Designing a minibinder against a clostridial ECF sigma factor

The target is an RNA polymerase sigma-70 factor of the ECF subfamily, from Clostridia. Its site is mostly helical, mixing aliphatic and aromatic side chains with charged ones.

Target sequence: MPQEIQESSRSVIERLMEQYGSSLLRMCALYLKDADLAQDAVQETFIRAYRHLDNYRGESSEKTWLTAIAMNVSRDMLRTAWFRHQSRSTDIDVLPEQPADFEFPDNTVLTEVMHLPAKYREVILLRYYEGLKLKEVASALGLSDGRVRSRLNKANELLRDRLKEWYYNEEQ

Starting binder, 75 residues: MEDEEFIKKILEKNGMEKIGKENPGLLGIYLMALFNQLKETKPENKIAFLKVAKEEFPQKSDIFEEELEIEEEEE

This is the structural model for those sequences.
């Protein structure tokens, strides 16, 4: 029985990696602005998911559960990178694009999301990119529902200002 | 229904169906950017936008259901 349960747990994680791995990688890359770090974040996400599979009781969807883990892993990694660049902290949010095999699509909206400060970037990605409900975003980030709504309102204001040319082209 | 047809044409003009097939995450960001612009320029159409978006893009319907509840409570 324990061996059969362990093999079932491994099979579940393998399915989740196949099903959600690429989507989580894209979210983590947009948050971390570093494709290699995003791959590390996805790997750590599934390690944590495996360790905590017994604690997952289906109270949220598999996607919501994994997304919360991935965002928390990514937040931890961003905090660690900040410490590594402590004497050069002015450059932590201005990272050069990595010359990697991964190319970001030519997309003005995603580029502007990536330019947002991390606290706004994370709520936009969880709420709009991943589609989590407000309470799920709040739970994942350890914030109140009101704080999540306030951050979303500010993030939308910042994006609206940065996307003015996009809106003008829509009118033409 | 007339307002909903107007919203459908805007979504088609902006290629939301193609975006939804190619990058479902991007779809959510684009739709909410359009919605927030609409709230500023044509607030009378905000409910129609949310209803059409929820119906047309079921992969994001939970967001639009919550946004509908928020906007209808303020009415």
């Amino acid at each position: 029985m324990p061996q059969e349960i362990q093999e079932s747990s491994r099979s579940v994680i393998e399915r989740l990696m196949e099903q959600y791995g690429s989507s989580l990688l894209r979210m983590c890359a947009l948050y971390l602005k570093d494709a290699d770090l995003a791959q590390d974040a996805v790997q750590e996400t599934f390690i944590r998911a495996y360790r905590h599979l017994d604690n997952y009781r289906g109270e949220s969807s598999e996607k919501t559960w994994l997304t919360a883990i991935a965002m928390n892993v990514s937040r931890d990694m961003l905090r660690t990178a900040w410490f590594r660049h402590q004497s050069r902290s002015t450059d932590i949010d201005v990272l050069p694009e990595q010359p990697a095999d991964f190319e970001f699509p030519d997309n003005t909206v995603l580029t502007e999301v990536m330019h947002l400060p991390a606290k706004y970037r994370e709520v936009i990605l969880l709420r709009y990119y991943e589609g989590l409900k407000l309470k799920e975003v709040a739970s994942a980030l350890g914030l109140s529902d009101g704080r999540v709504r306030s951050r979303l309102n500010k993030a939308n204001e910042l994006l609206r200002d940065r996307l003015k040319e996009w809106y003008y082209n829509e009118e033409q | 229904m007339e307002d909903e047809e107007f919203i459908k044409k805007i979504l088609e003009k902006n290629g939301m169906e193609k975006i939804g097939k190619e990058n479902p995450g991007l779809l959510g960001i684009y739709l909410m950017a359009l919605f927030n612009q609409l709230k500023e320029t044509k607030p009378e159409n905000k409910i129609a936008f949310l209803k059409v978006a929820k119906e047309e893009f079921p992969q994001k319907s939970d967001i639009f259901e919550e946004e509908l509840e928020i906007e209808e409570e303020e009415e």

Every binding verdict and structure here comes from prediction, with nothing measured. Below, residues numbered up to 75 are the binder's, and those above 100 are the target's. Each variant is made from the best design so far and compared with it.

1. I29V+Y30F+E40D+E67K. I29 lies against V109, V113, I124, Y128 and Y129, Y30 hydrogen-bonds to N107, E40 touches R160, and E67 pairs with R127. The set likely disfavors complex formation. D40 gains a salt bridge to R160, but V29 reaches less of the hydrophobic patch, F30 lacks the hydrogen bond, and K67 leaves R127. Thinner packing and the charge reversal are plausible causes.

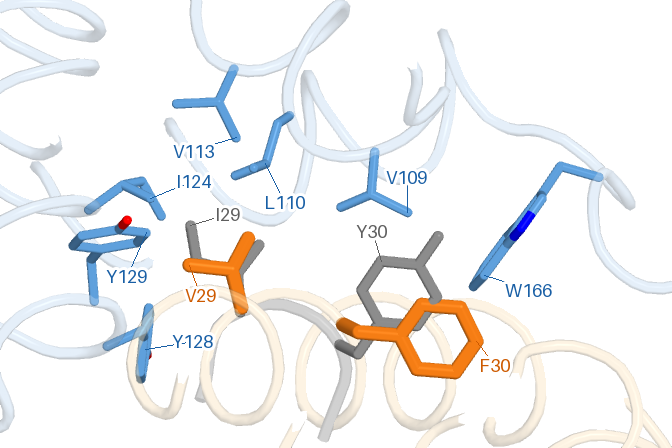
I29V+Y30F near I124, Y128 and W166, with old side chains gray, new ones orange and target residues blue. These views use one predicted model apiece and draw its polar contacts as dashes; some don't hold up in repeat predictions, and the text doesn't count them.

2. Y30W+N36T+E66K. Y30 contacts N107, V109 and W166, N36 touches N156, and E66 bonds to R127 and the L134 backbone. Our model estimates that these replacements greatly diminish binding. W30 loses N107, T36 moves to R160, and K66 sits near the positive R149. E67 also loses its salt bridge, so leaving R127 without either acidic partner may contribute.

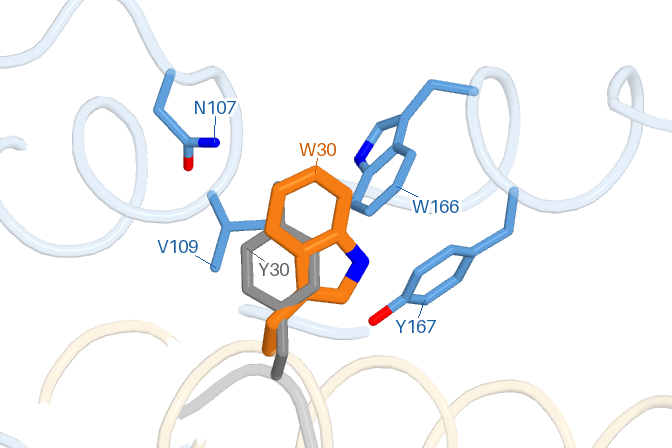
Y30W with N107, V109, W166 and Y167.

3. L26M+E66R. L26 rests on N107 and L110, while E66 pairs with R127. The variant is predicted to bind about as strongly as the best design so far, and is not kept. M26 holds only L110, and R66 trades the salt bridge for a position near R149. New contacts from I10 and N14 to Y168 might offset that unfavorable chemistry.

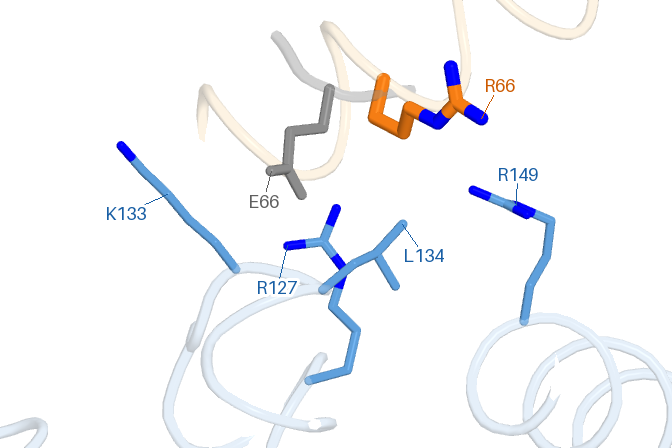
E66R with R127, K133, L134 and R149.

4. L34I+N36L+E66I+E67K. L34 touches W166, N36 touches N156, and both glutamates pair with R127. This combination likely hinders complex formation. L36 keeps N156, but I34 only grazes W166, and neither I66 nor K67 holds the target. The binder shifts and I29 loses V113 and I124, suggesting that the acids together help position it.

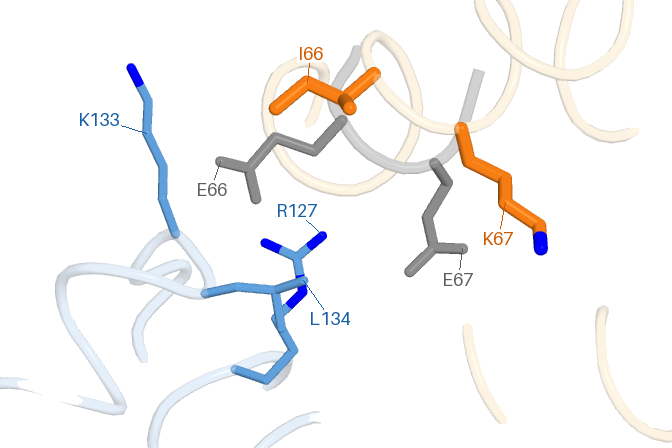
E66I+E67K beside R127, K133 and L134.

5. N14D+P24Y+L26I. N14 brushes W166 and E170, P24 has no lasting target contact, and L26 meets N107 and L110. The model estimates a large drop in binding. D14 and Y24 make no stable contact, I26 keeps only L110, Y30 loses N107, and L34 loses W166. Helix 3 may be seated less well, though the contacts hardly explain so large a drop.

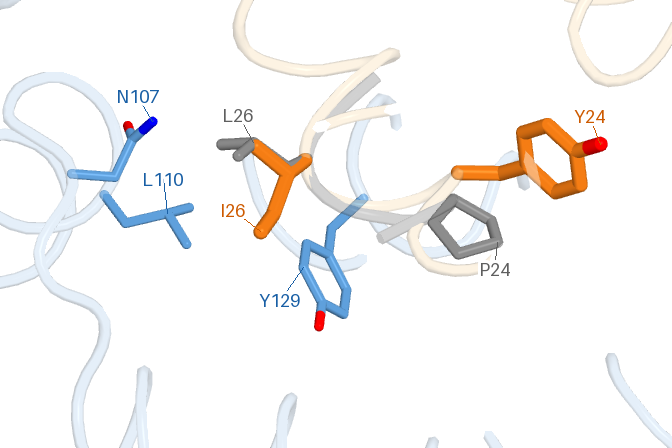
P24Y+L26I near N107, L110 and Y129.

6. L34I+Q37M. These helix 3 residues lie against W166 and Y167, respectively. Predicted binding is about level with the best design so far, which stays unchanged. I34 nearly lets go of W166, while the flexible M37 reaches R160, Y167 and Y168. The packing lost and gained may cancel.

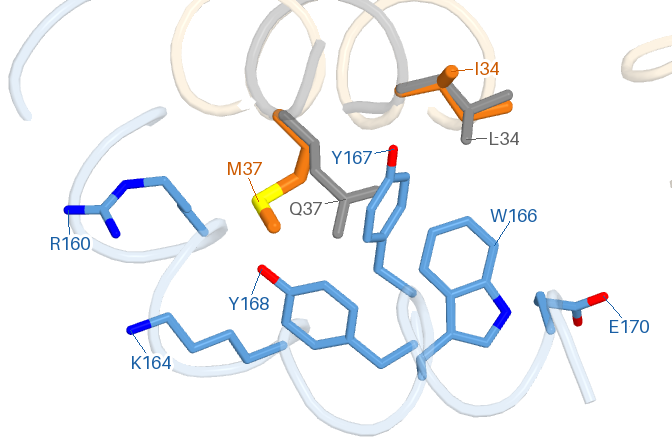
L34I+Q37M with R160, W166, Y167 and Y168.

7. G28L+A33T+N36L+E67Y. G28 grazes Y128, A33 grazes L163 and W166, N36 meets N156, and E67 pairs with R127. Together these likely disfavor complex formation strongly. L28, T33 and L36 contact Y128, L163 and N156, respectively, and Y67 hydrogen-bonds to Y128. However, position 67's salt bridge and K60's bond to the Y129 backbone disappear. The added bulk may displace neighboring interactions.

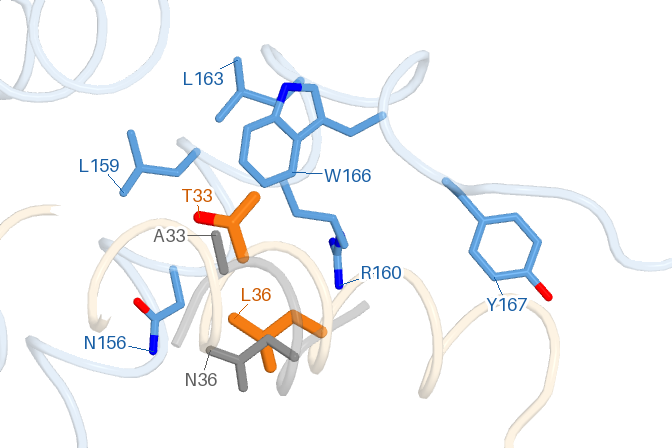
A33T+N36L near N156, L163 and W166.

8. I29T+Y30S+L34W+D62Y. I29 occupies the hydrophobic patch, Y30 and L34 share W166, and D62 touches K133. Our model estimates that the set diminishes binding. T29 reaches only V109 and L110, S30 and W34 exchange W166 for Y167, and Y62 bonds to the G131 backbone. Small polar side chains at 29 and 30 probably cover this greasy surface poorly.

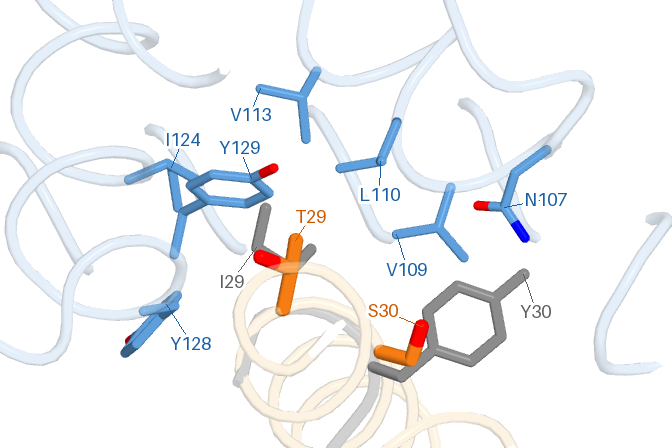
I29T+Y30S with V109, L110, I124 and Y128.

9. Y30M+A33V. Y30 bonds to N107 and leans on V109 and W166, while A33 scarcely reaches L163 and W166. The variant is predicted to bind more strongly and becomes the best design so far. M30 keeps V109 and W166 without the hydrogen bond, and V33 settles against L163. A closer nonpolar fit is the likely reason, although neither replacement is tested alone.

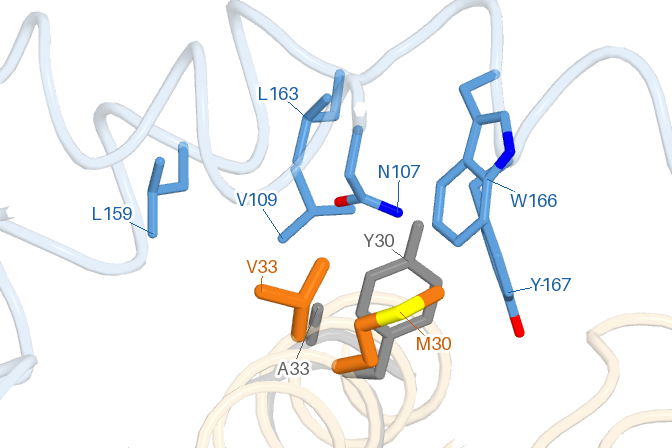
Y30M+A33V with V109, L163 and W166.

10. I29T+M30E+N36A. I29 now contacts I124, Y128 and Y129, M30 contacts V109 and W166, and N36 touches N156. The replacements likely work against complex formation. T29 loses I124 and Y129, E30 bonds to N107 but gives up W166, and A36 keeps N156. The hydrogen bond appears to be poor compensation for the lost hydrophobic packing.

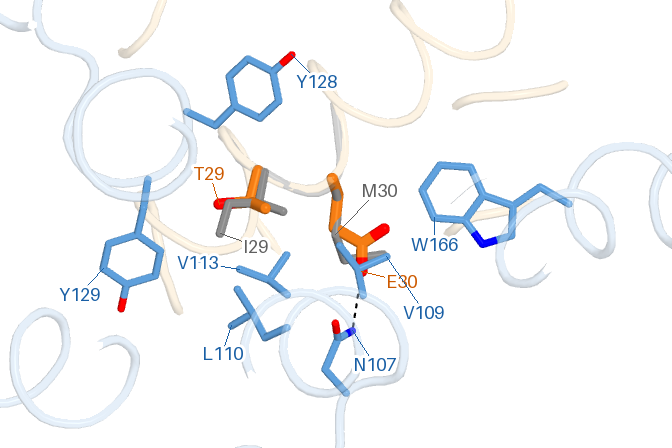
I29T+M30E with N107, Y128, Y129 and W166.

11. M32K+N36Q+I63D. M32 rests on Y128, N36 on N156, and I63 on R127, Y128 and G131. The model estimates sharply diminished binding. It cannot place the binder reliably, so the new contacts are unknown. Putting charges where two nonpolar side chains cover Y128 could be costly, because charged groups resist losing their water.

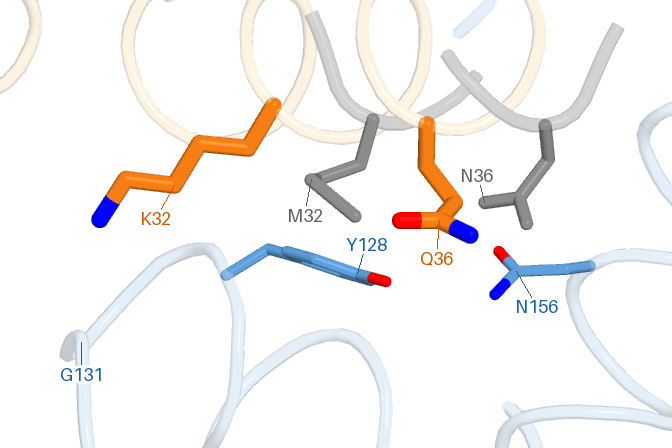
M32K+N36Q with Y128, G131 and N156.

12. N14H+N23D+E67D. N14 in helix 1 skims W166, loop residue N23 skims Y129, and E67 pairs with R127. Predicted binding is stronger than for the best design so far, and all three replacements carry forward. H14 lies against W166, D23 hydrogen-bonds to Y129, and D67 keeps the salt bridge while bonding to Y128. M32 also gains I124, N156 and L159. Carboxylates are good partners for tyrosine hydroxyls, which may explain part of the gain.

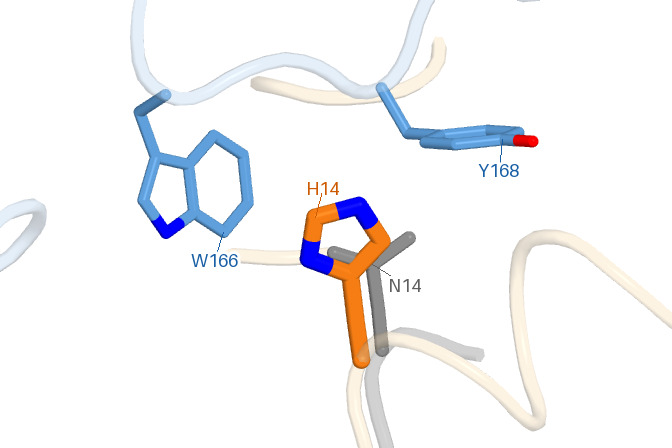
N14H with W166 and Y168.

13. K13I+N36Y+E40R+E66Y. K13 has no stable contact, N36 touches N156, and E40 and E66 form salt bridges to R160 and R127. This set likely disfavors complex formation by a wide margin. I13 reaches E171, Y36 keeps N156, and Y66 finds L134, R149 and N153. Both salt bridges are gone and R40 faces R160, so charge mismatch plausibly outweighs the added contacts.

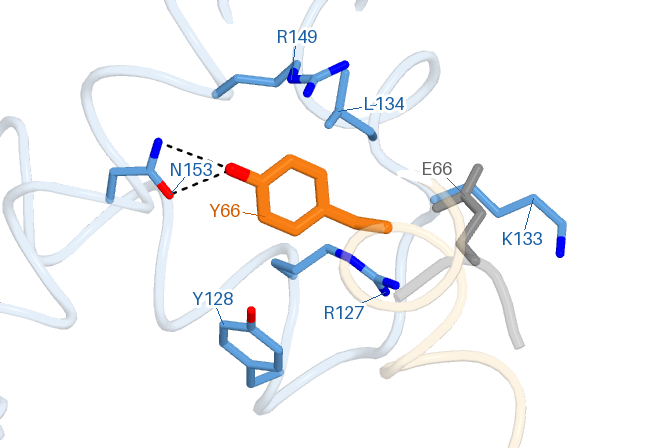
E66Y with R127, L134, R149 and N153.

14. D23I+G25L+E40W+I63Q. D23 bonds to Y129, G25 lightly touches Y128 and Y129, E40 pairs with R160, and I63 covers R127, Y128 and G131. Our model estimates a steep loss of binding. No dependable arrangement of the complex emerges. Lost acidic partners, crowding at 25 and a polar residue at 63 are all possible causes.

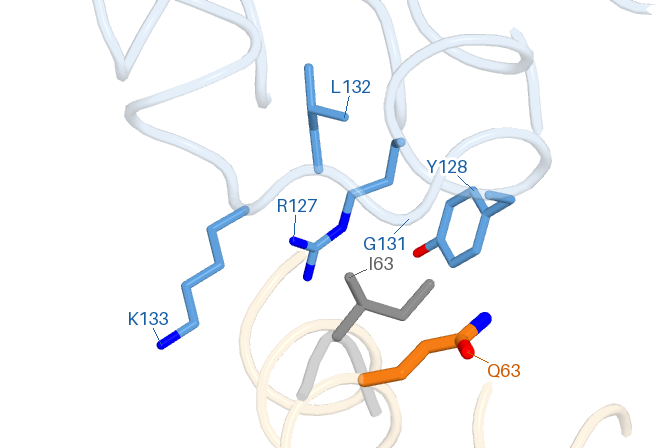
I63Q laid onto the earlier design's pose, with R127, Y128 and G131.

15. Q37E+E66D. Q37 touches Y167 and bonds to the R160 backbone, while E66 engages R127, K133 and L134. The variant is expected to bind less strongly than the best design so far. E37 pairs with R160 and bonds to Y168, and D66 switches to R149. M32 loses I124 and L159. The new salt bridges apparently do not repay the interactions given up.

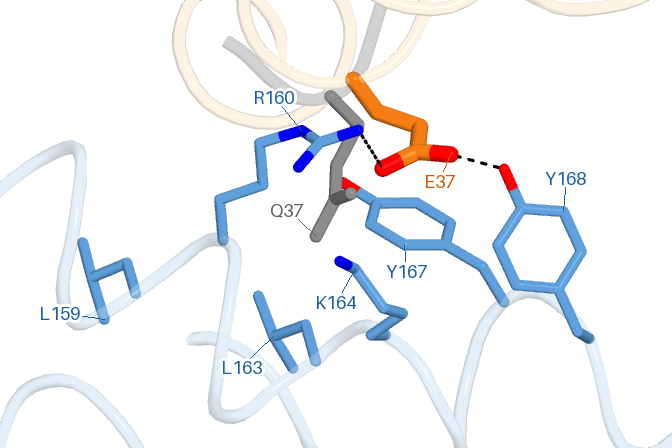
Q37E with R160, Y167 and Y168.

16. N36E+Q37I+E74A+E75Q. N36 touches N156, Q37 contacts R160 and Y167, and the terminal glutamates have no steady partner. The combination likely favors complex formation, and is carried forward. E36 lies along N156 and R160, I37 rests on Y167, K13 pairs with E171, and H14 moves from W166 to Y167. An acid near arginine and a hydrophobe on tyrosine seem well matched, but removing the terminal acids could also matter.

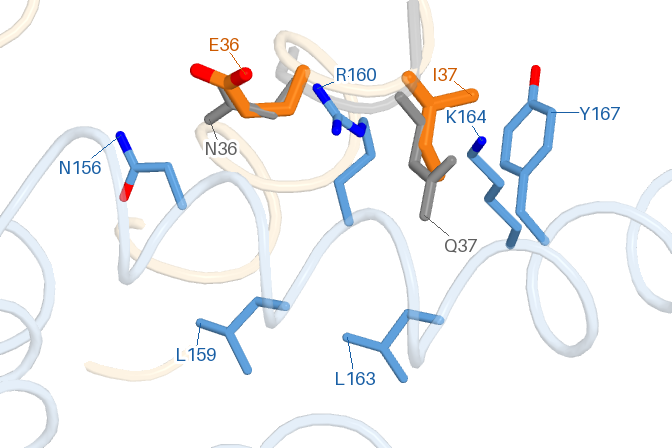
N36E+Q37I with N156, R160 and Y167.

17. L26K+F64Y. L26 covers N107, V109 and L110, and F64 touches Y128. The model estimates that the pair weakens binding. K26 retains only L110, Y64 has no lasting contact, and D67 loses its bond to Y128. Added polarity probably suits one or both of these packing positions poorly.

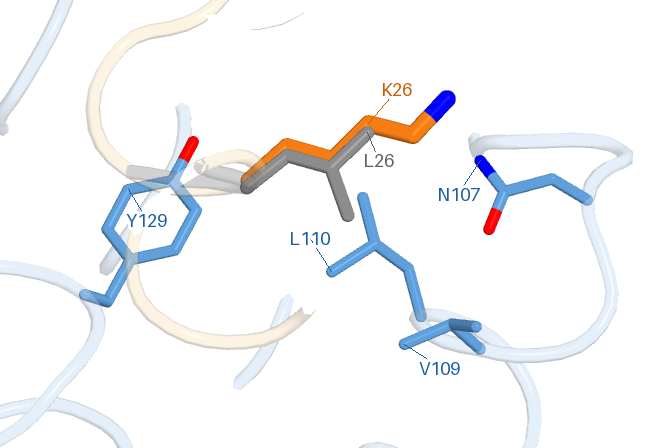
L26K with N107, V109, L110 and Y129.

18. M30Y+E36N+E40D+I63F. M30 contacts V109 and W166, E36 contacts N156 and R160, E40 bridges R160 and K164, and I63 covers R127, Y128 and G131. Predicted binding is far weaker than for the best design so far. Y30 regains N107, but N36 loses R160, D40 loses K164, and F63 loses G131. Shorter reach at 40, extra bulk at 63 and the two reversions may each contribute.

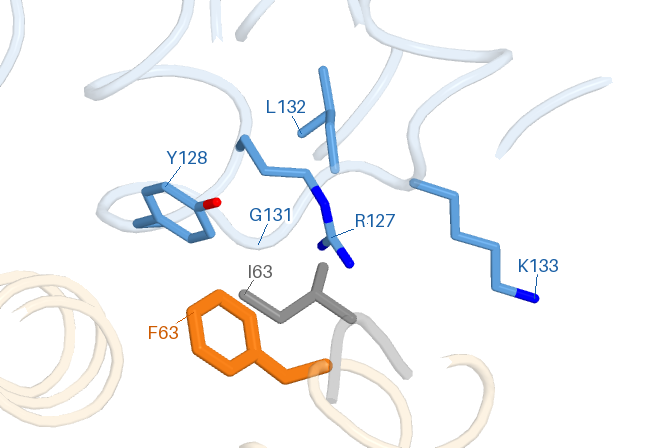
I63F with R127, Y128 and G131.

The overall best is variant 16, predicted to bind far better than the start. It carries N14H+N23D+Y30M+A33V+N36E+Q37I+E67D+E74A+E75Q.

Final sequence: MEDEEFIKKILEKHGMEKIGKEDPGLLGIMLMVLFEILKETKPENKIAFLKVAKEEFPQKSDIFEEDLEIEEEAQ

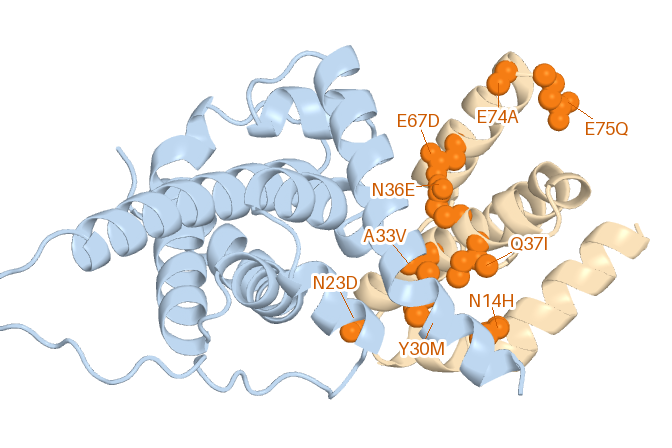
The whole final complex, with the target pale blue, the binder pale orange and side chains that differ from the start as orange spheres.

The predictions favor a nonpolar face on binder helix 3. L26 covers V109 and L110, I29 and M32 surround Y128, M30 meets W166, V33 meets L163, and L34 and I37 rest on Y167. From helix 5, I63 and F64 add more cover for Y128. A hydrogen bond from position 30 to N107 appears dispensable.

Around that core, they favor acids with suitable reach: D23 for Y129, E36 near R160, E40 for R160 and K164, E66 for R127, and D67 for R127 and Y128. The case for E66 is less firm, since one variant with arginine there holds level.

Because the replacements come in groups, the warnings are inferences too. The predictions argue against smaller or polar residues at 29, serine or glutamate at 30, lysine at 26 or 32, polar or bulkier residues at 63, and removing the negative charge at 40 or 67.